# Side-chain requirements for a minibinder against a DUF6438 domain protein

The target was the DUF6438 domain-containing protein of Tenacibaculum sp. MAR_2009_124.

Target sequence: MYLNLKMTSILMVITFCYSCSLQNKFLPIHVEKKECLYGCQAYSVRISNDKKLEFEGKKNTVLIGKFSVVLSKSEHMSLLAQYEKIDYSKKNTSEERYIYDLQVTEIRDNRNFYSFQKKDIDNMEVAKFIVLLEEILKNKKVIN

Starting binder sequence: NPSLGKSLSERIDDLLRRAEELGIPFTPEEEEMVRRYREGGLDYLDDEARREAFRKLLRRLQREVAEIEDAQQ

Co-folded model of the target and the binder:
Amino acid sequence: MYLNLKMTSILMVITFCYSCSLQNKFLPIHVEKKECLYGCQAYSVRISNDKKLEFEGKKNTVLIGKFSVVLSKSEHMSLLAQYEKIDYSKKNTSEERYIYDLQVTEIRDNRNFYSFQKKDIDNMEVAKFIVLLEEILKNKKVIN
Amino acid sequence: NPSLGKSLSERIDDLLRRAEELGIPFTPEEEEMVRRYREGGLDYLDDEARREAFRKLLRRLQREVAEIEDAQQ
Repeated sequence: MYLNLKMTSILMVITFCYSCSLQNKFLPIHVEKKECLYGCQAYSVRISNDKKLEFEGKKNTVLIGKFSVVLSKSEHMSLLAQYEKIDYSKKNTSEERYIYDLQVTEIRDNRNFYSFQKKDIDNMEVAKFIVLLEEILKNKKVIN
Repeated sequence: NPSLGKSLSERIDDLLRRAEELGIPFTPEEEEMVRRYREGGLDYLDDEARREAFRKLLRRLQREVAEIEDAQQ
């Protein structure tokens, strides 16, 4: 009885601290879809631990300006789970190889930065993260 | 949050500068487009015909800069 209660309390404390550490490693996540010459949607988002998405519509989006978007628990968890799969050890595309009139997307967190154009993406997990993010933004009616 | 990367106009300006430094020739019409772009920025490109002509220029310059820089390796 006494031994089991003490070991259970120690394990609960260790588990709780371990879980908190994992949640703080890469937040906040920033995504920017930059302007292009083809009337693409330009916007930025910031994803925090508070199940919020800070959206700024810059050009050709449904909403222009800064908005705070509430995420459901499942939306927030799905975004973070997909983000965690990204392998940042792959090189960023050189800006010398960008097609100058096509959209550039930037993704960063506290430790990492990745920049690409859709034609050059060879990081499948980045592509999946952007698709998921944009589906959520469309459902929230902030982008087309 | 400010972007860490270059804006569209910064990328265009860098390409134009590199093309000029490498001595890539511009036609008189292309020189006029660049002059007007430098005066009005992206607002000059709000017109569809001007934007398409300028896009063709940028694609040519990007190709020619890459060819020259690859040859200099």

All structures and binding effects below were predicted by a model, and experiments might show otherwise.

## The binder face over the target's Leu37 and Tyr100

The first mutant combined R11H and A66E. Binder Arg11, in helix 1, had rested on target Tyr100, while Ala66, in helix 4, had no stable partner. With these edits, predicted affinity rose, and the mutant became the parent sequence. In a shifted pose, His11 packed against the target's Tyr98 and Tyr100 and made a backbone hydrogen bond with the latter. Binder Glu66 and Asp70 both formed salt bridges with target Arg97. Either ring packing or charge pairing could explain the gain.

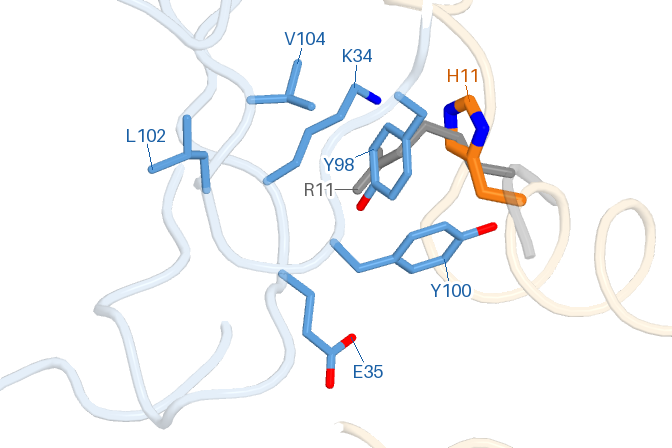
R11H, with the old side chain in gray, the new one in orange and target residues, including Tyr98 and Tyr100, in blue. Here and below, any dashes link polar atoms that lie close in one sampled model; the discussion ignores those that don't recur across predictions.

L8S, L15F and L58I altered three binder leucines. Leu8 had lain against the target's Glu35, Cys36, Leu37 and Tyr98, and the other two against its Tyr100. Modelled with the target, this mutant seemed a much weaker binder and was discarded. No reliable pose emerged, though a small, polar serine would plausibly leave the surface under Leu8 poorly covered.

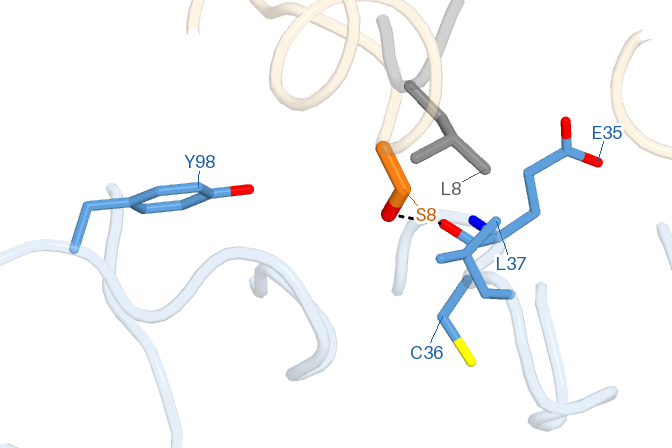
L8S beside target Glu35, Cys36, Leu37 and Tyr98.

N1L replaced a terminal residue that lacked a steady contact, and L58V shortened a side chain resting on target Tyr100. The predicted grip tightened, and this mutant became the parent sequence. Leu1 packed on the target's His30 and Arg108, and Val58 touched both its Leu37 and Tyr100. Binder Pro2 gained a backbone hydrogen bond to target Arg108. Both edits added packing, so neither could be credited alone.

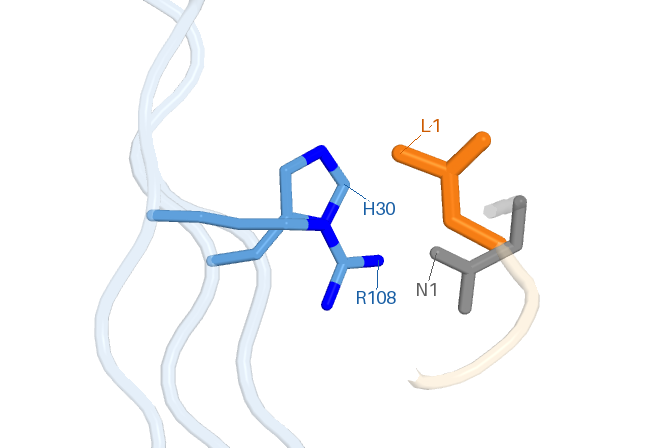
N1L beside target His30 and Arg108.

## The amino-terminal loop and the flanks of the interface

L1W enlarged the residue on the target's His30 and Arg108, while L15A trimmed one on its Tyr100. Carrying both, the binder was predicted to attach less firmly, and the parent sequence stood. Both new residues kept the same partners, but binder Val58 lost target Leu37. Alanine may have supported the neighbouring packing less well, although the tryptophan could also have been responsible.

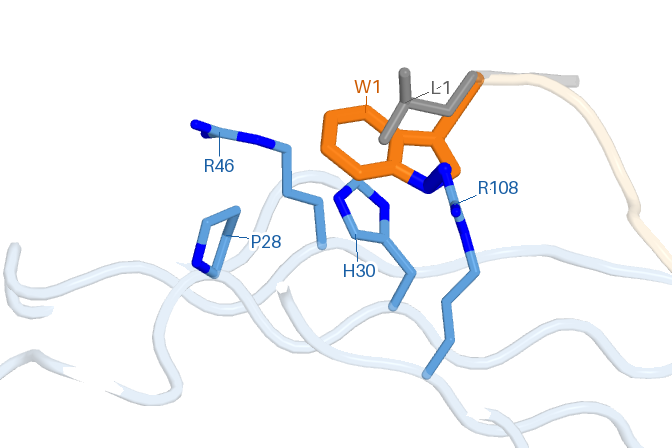
L1W near target Pro28, His30, Arg46 and Arg108.

G5S, L42M and R59Y came together. Gly5 had made backbone hydrogen bonds to the target's Lys34 and Glu106, Leu42 in helix 3 had grazed its Glu35 and Lys59, and Arg59 had formed a salt bridge with its Asp101. The combination seemed to help predicted binding and gave the new parent sequence. Ser5 kept the backbone bonds and added a side-chain bond to target Glu106. Tyr59 packed on target Asp101, hydrogen-bonding to its side chain and backbone, while Met42 remained marginal. Hydroxyl groups suit such acidic partners and probably contributed.

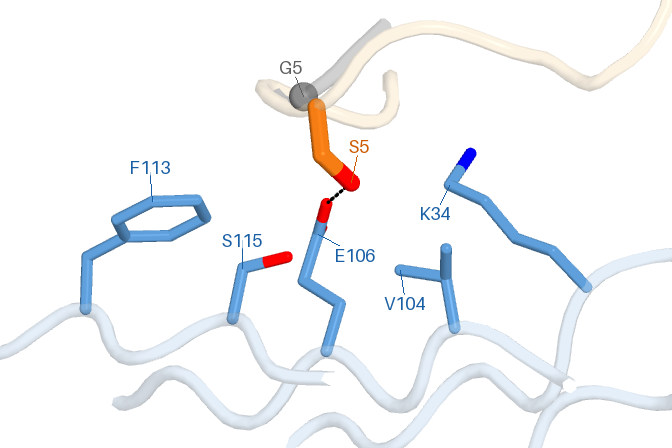
G5S among target Lys34, Val104, Glu106, Phe113 and Ser115.

The next mutant carried L4P, S5D and R51Q. Leu4 had packed on the target's Arg108 and Phe113 and, like Ser5, bonded to its Glu106, while Arg51 had lain on its Leu37. Predicted affinity fell sharply, and the edits were dropped. Gln51 kept its contact, but Pro4, which has no amide hydrogen, lost the backbone bond. Asp5 reached target Ser115 but placed a negative charge near target Glu106. Repulsion and lost backbone pairing were the likely costs.

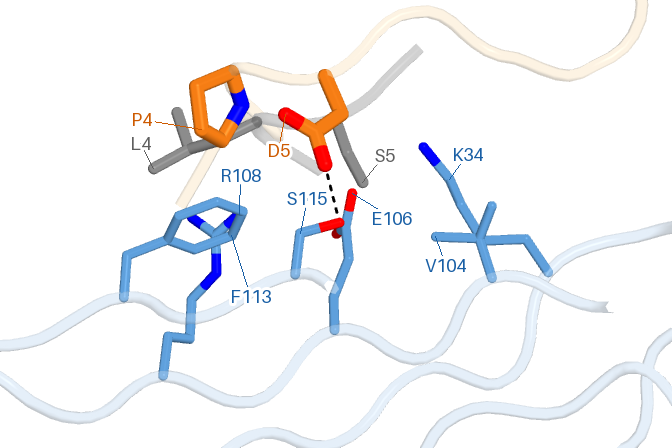
S5D and L4P near target Lys34, Glu106, Arg108 and Phe113.

D47P and R50H changed residues without steady target contacts, and D70F replaced a salt-bridge partner of target Arg97. In the modelled complex, this mutant seemed about the same as a binder, so the parent sequence was retained. None of the new side chains engaged the target steadily. Binder Leu1 lost its contacts while Leu4 gained others, suggesting that the loop could rearrange and that the Asp70 bridge was dispensable here.

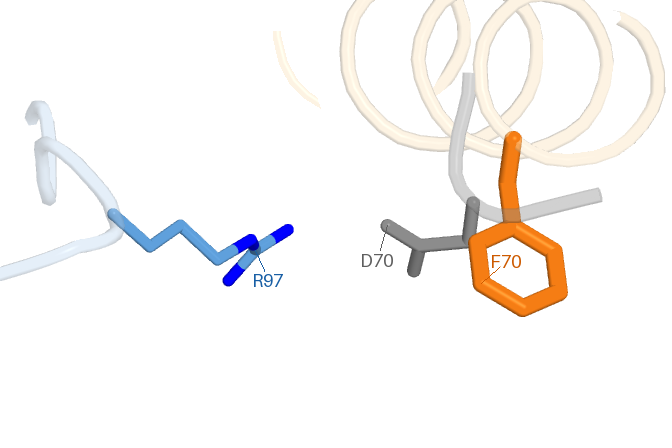
D70F near target Arg97.

## Helices 1 and 4 and the adjoining loop

R51K altered a contact with target Leu37, and V58Y enlarged the residue between that leucine and target Tyr100. The computed grip loosened greatly, and the mutant was set aside. Lys51 still packed on target Leu37 and bonded to its backbone. Tyr58, however, traded that leucine for target Tyr98, and binder His11 lost target Tyr100. The ring was probably too bulky for the original arrangement.

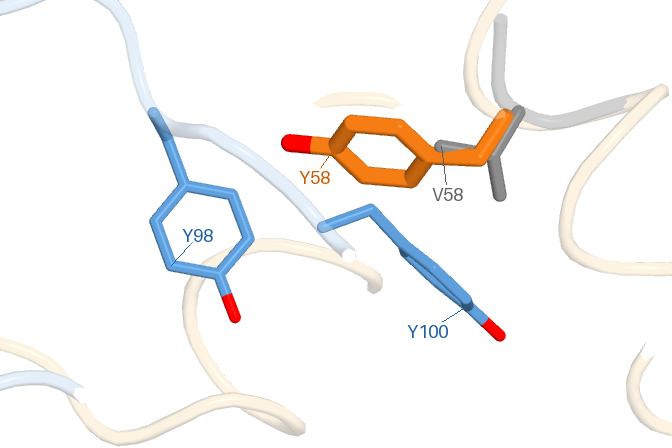
V58Y beside target Tyr98 and Tyr100, with the old binder laid onto the new pose.

S3Y, M42H and V58M followed. Ser3 had hydrogen-bonded to the target's Lys34 and Glu106, Met42 had brushed its Glu35, and Val58 had packed on its Leu37 and Tyr100. The binder carrying them was predicted to attach far less firmly and was not kept. Met58 retained both partners and His42 had none, but Tyr3 moved to target Tyr98 as the loop's first residues left target Arg108. Loop displacement or crowding at position 58 may have been the cause.

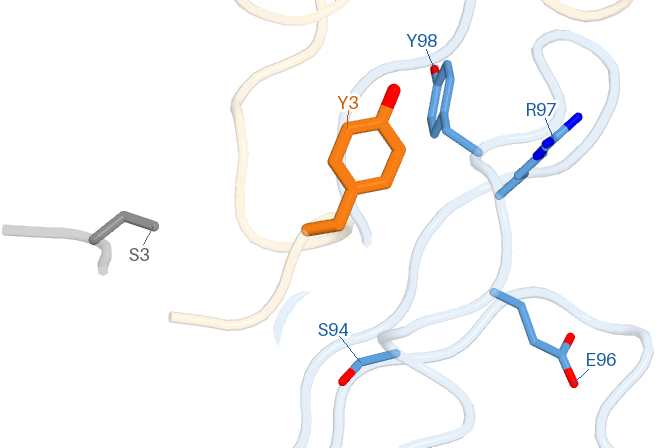
S3Y near target Ser94, Glu96, Arg97 and Tyr98, with the old binder laid onto the new pose.

K6H changed a residue skimming target Lys34, and L8V shortened the leucine over target Cys36 and its neighbours. R55K accompanied them, replacing an arginine that touched the target's Leu37 and Tyr38 and paired with its Asp101. The set seemed to hurt predicted binding and was rejected. His6 stayed peripheral, Val8 lost target Cys36, and Lys55 kept only target Leu37. Both shorter side chains apparently lacked reach, so even retaining the charge at position 55 did not preserve the salt bridge.

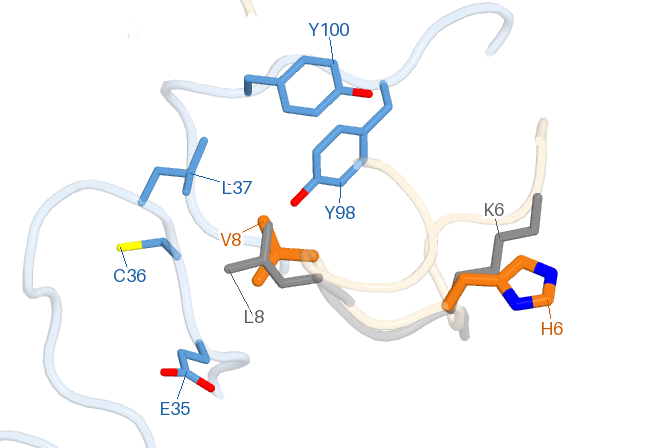
L8V and K6H, shown with target Glu35, Cys36, Leu37, Tyr98 and Tyr100.

H11Y and E66P replaced the histidine on the target's Tyr98 and Tyr100 and the glutamate paired with its Arg97. Predicted affinity was much lower, and the parent sequence remained. The model could not place the binder with confidence. Proline removed a charge and may have distorted helix 4, while tyrosine may have crowded the target's rings.

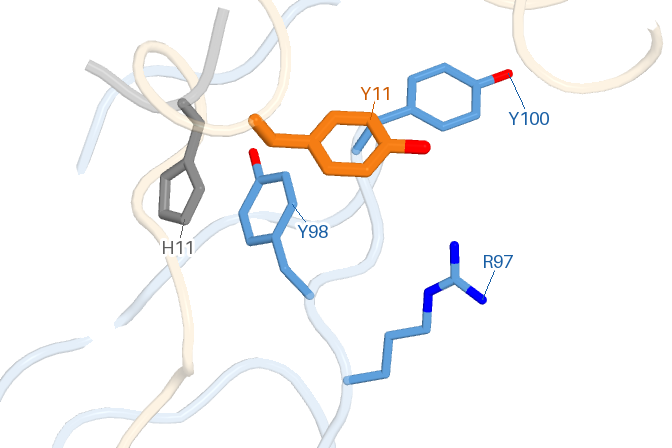
H11Y near target Arg97, Tyr98 and Tyr100.

## The rim and centre of the interface

M42A shortened a residue grazing target Glu35, and D70S replaced an acid paired with target Arg97. In the model, the mutant seemed a weaker binder and was discarded. Ala42 only brushed target Lys59, Ser70 had no steady partner, and binder Leu1 lost its packing. The D70F mutant had lost the same bridge and packing without penalty, so these contacts did not explain the decline.

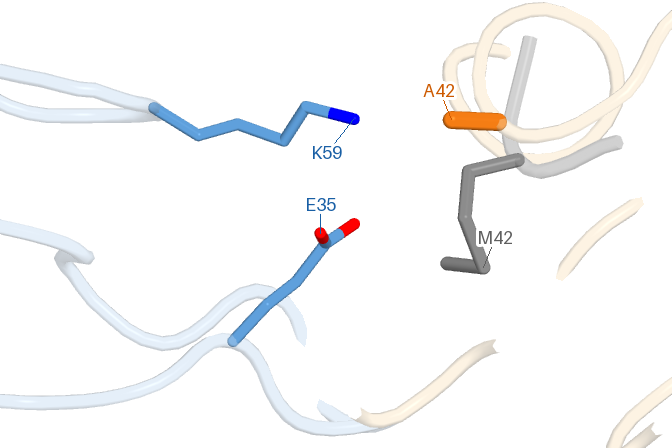
M42A near target Glu35 and Lys59.

L1Q and L4Q made polar the two leucines covering the target's His30, Arg108 and Phe113, while M42F changed the marginal contact with its Glu35. The predicted grip loosened, and the edits were not retained. Gln1 hydrogen-bonded to target Arg108, Gln4 kept target Phe113 and its backbone bond, and Phe42 remained peripheral. Neither glutamine packed on the arginine, suggesting that hydrogen bonds substituted poorly for nonpolar cover.

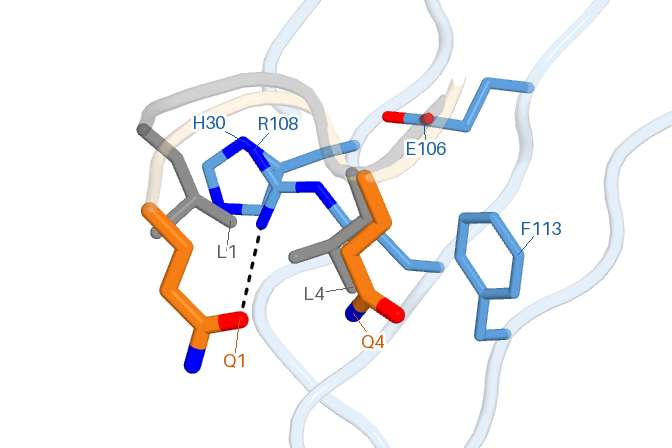
L4Q and L1Q beside target His30, Glu106, Arg108 and Phe113.

L8Y enlarged the leucine over target Cys36 and Leu37, I12A trimmed a contact with target Tyr100, and D70K reversed a charge facing target Arg97. Carrying these edits, the binder was expected to attach far less firmly and was dropped. Without a dependable pose, crowding, lost packing and repulsion all remained possible causes.

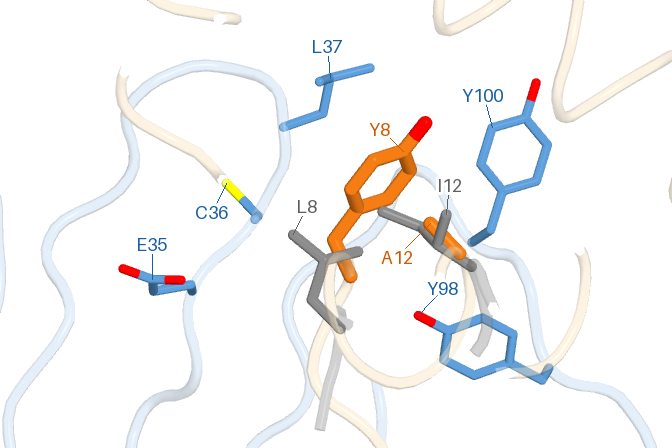
L8Y and I12A near target Glu35, Cys36, Leu37, Tyr98 and Tyr100.

S3P and H11I replaced the serine bonded to the target's Lys34 and Glu106 and the histidine on its Tyr98 and Tyr100. The pair seemed to hurt predicted binding severely and was rejected. No convincing complex formed in the model. Proline may have constrained the loop, and branched isoleucine may have fitted the tyrosines less well than a flat ring.

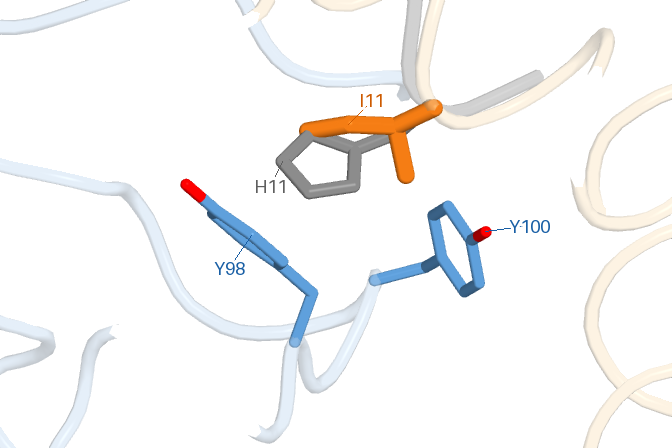
H11I beside target Tyr98 and Tyr100.

## Residues near the target's Lys34 to Gly39 loop

S7H altered a faint contact with target Lys34, and R51E reversed the charge of the residue on target Leu37. Predicted affinity dropped steeply, leaving the parent sequence unchanged. The pose was too uncertain to give contacts. Arginine and lysine at position 51 had each been able to donate a hydrogen bond to the target's backbone, which a glutamate side chain could not, but the histidine's effect was not separated.

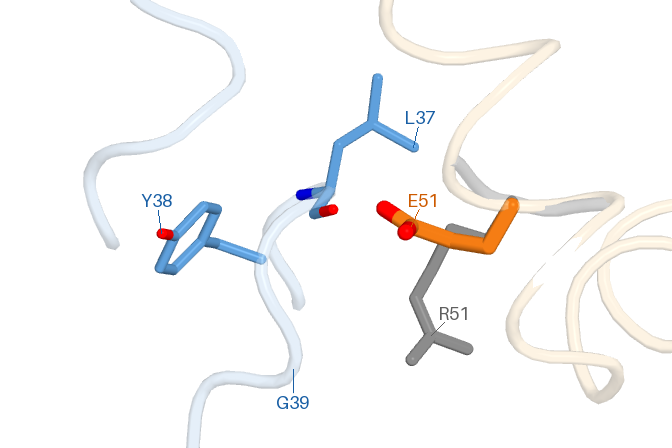
R51E near target Leu37, Tyr38 and Gly39, with the mutant laid onto the earlier pose.

S3N and S7D replaced two serines, the first bonded to the target's Lys34 and Glu106 and the second just reaching that lysine. The modelled mutant seemed to bind about equally well and was not adopted. Asn3 had no steady contact, and the binder's tip moved toward target Ser94, Glu95 and Arg97. Asp7 formed a salt bridge with target Lys34, perhaps offsetting the lost bonds.

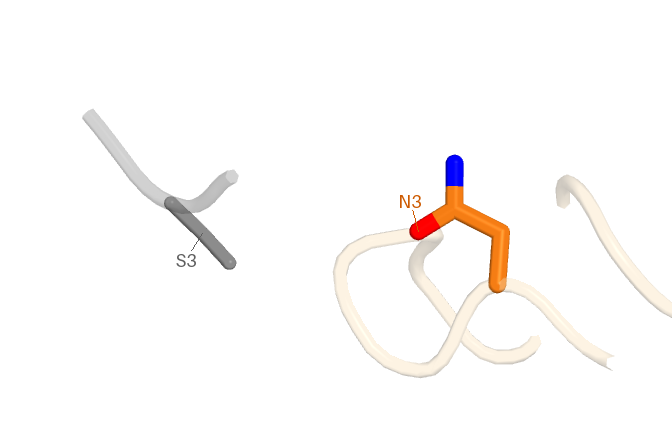
S3N, with the old binder laid onto the new pose and no target residue close enough to draw.

## What the target asked of a binder

The best design carried N1L, G5S, R11H, L42M, L58V, R59Y and A66E. It had a confidently modelled interface and was predicted to bind far better than the starting binder.

Final binder sequence: LPSLSKSLSEHIDDLLRRAEELGIPFTPEEEEMVRRYREGGMDYLDDEARREAFRKLVYRLQREVEEIEDAQQ

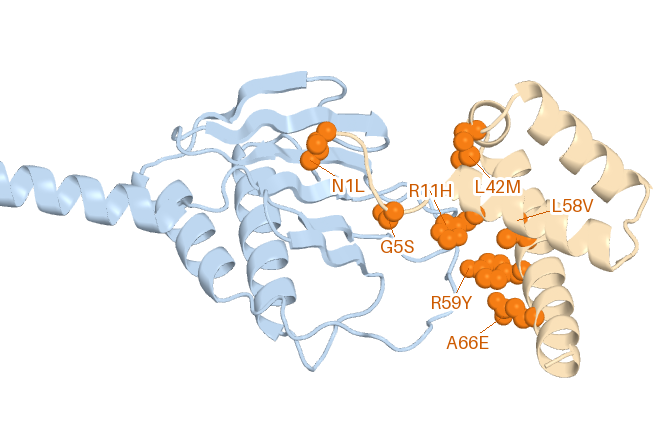
The final complex, with the target in pale blue, the binder in pale orange and side chains that differ from the start as orange spheres.

Because edits always came in groups, each positional preference remained an inference. The predictions favored medium-sized nonpolar side chains around the target's Leu37, Tyr98 and Tyr100, supplied by binder Leu8, Ile12, Leu15 and Val58, with the compact ring of His11 alongside. On helix 4, they favored Arg51 over target Leu37, Arg55 and Tyr59 at target Asp101, Gln62 at the backbone of target Tyr98, and an acid at position 66 facing target Arg97. In the amino-terminal loop, they favored leucines at positions 1 and 4 and a serine at 5, with the backbone bonded to the target's Lys34 and Glu106. The side-chain contacts of binder Ser3 and Asp70 appeared replaceable in some combinations.

The predictions argued against mutants with extra bulk at binder positions 8 and 58, shortened side chains at 8, 12, 15 or 55, acids at 5 or 51, and prolines at 3, 4 or 66.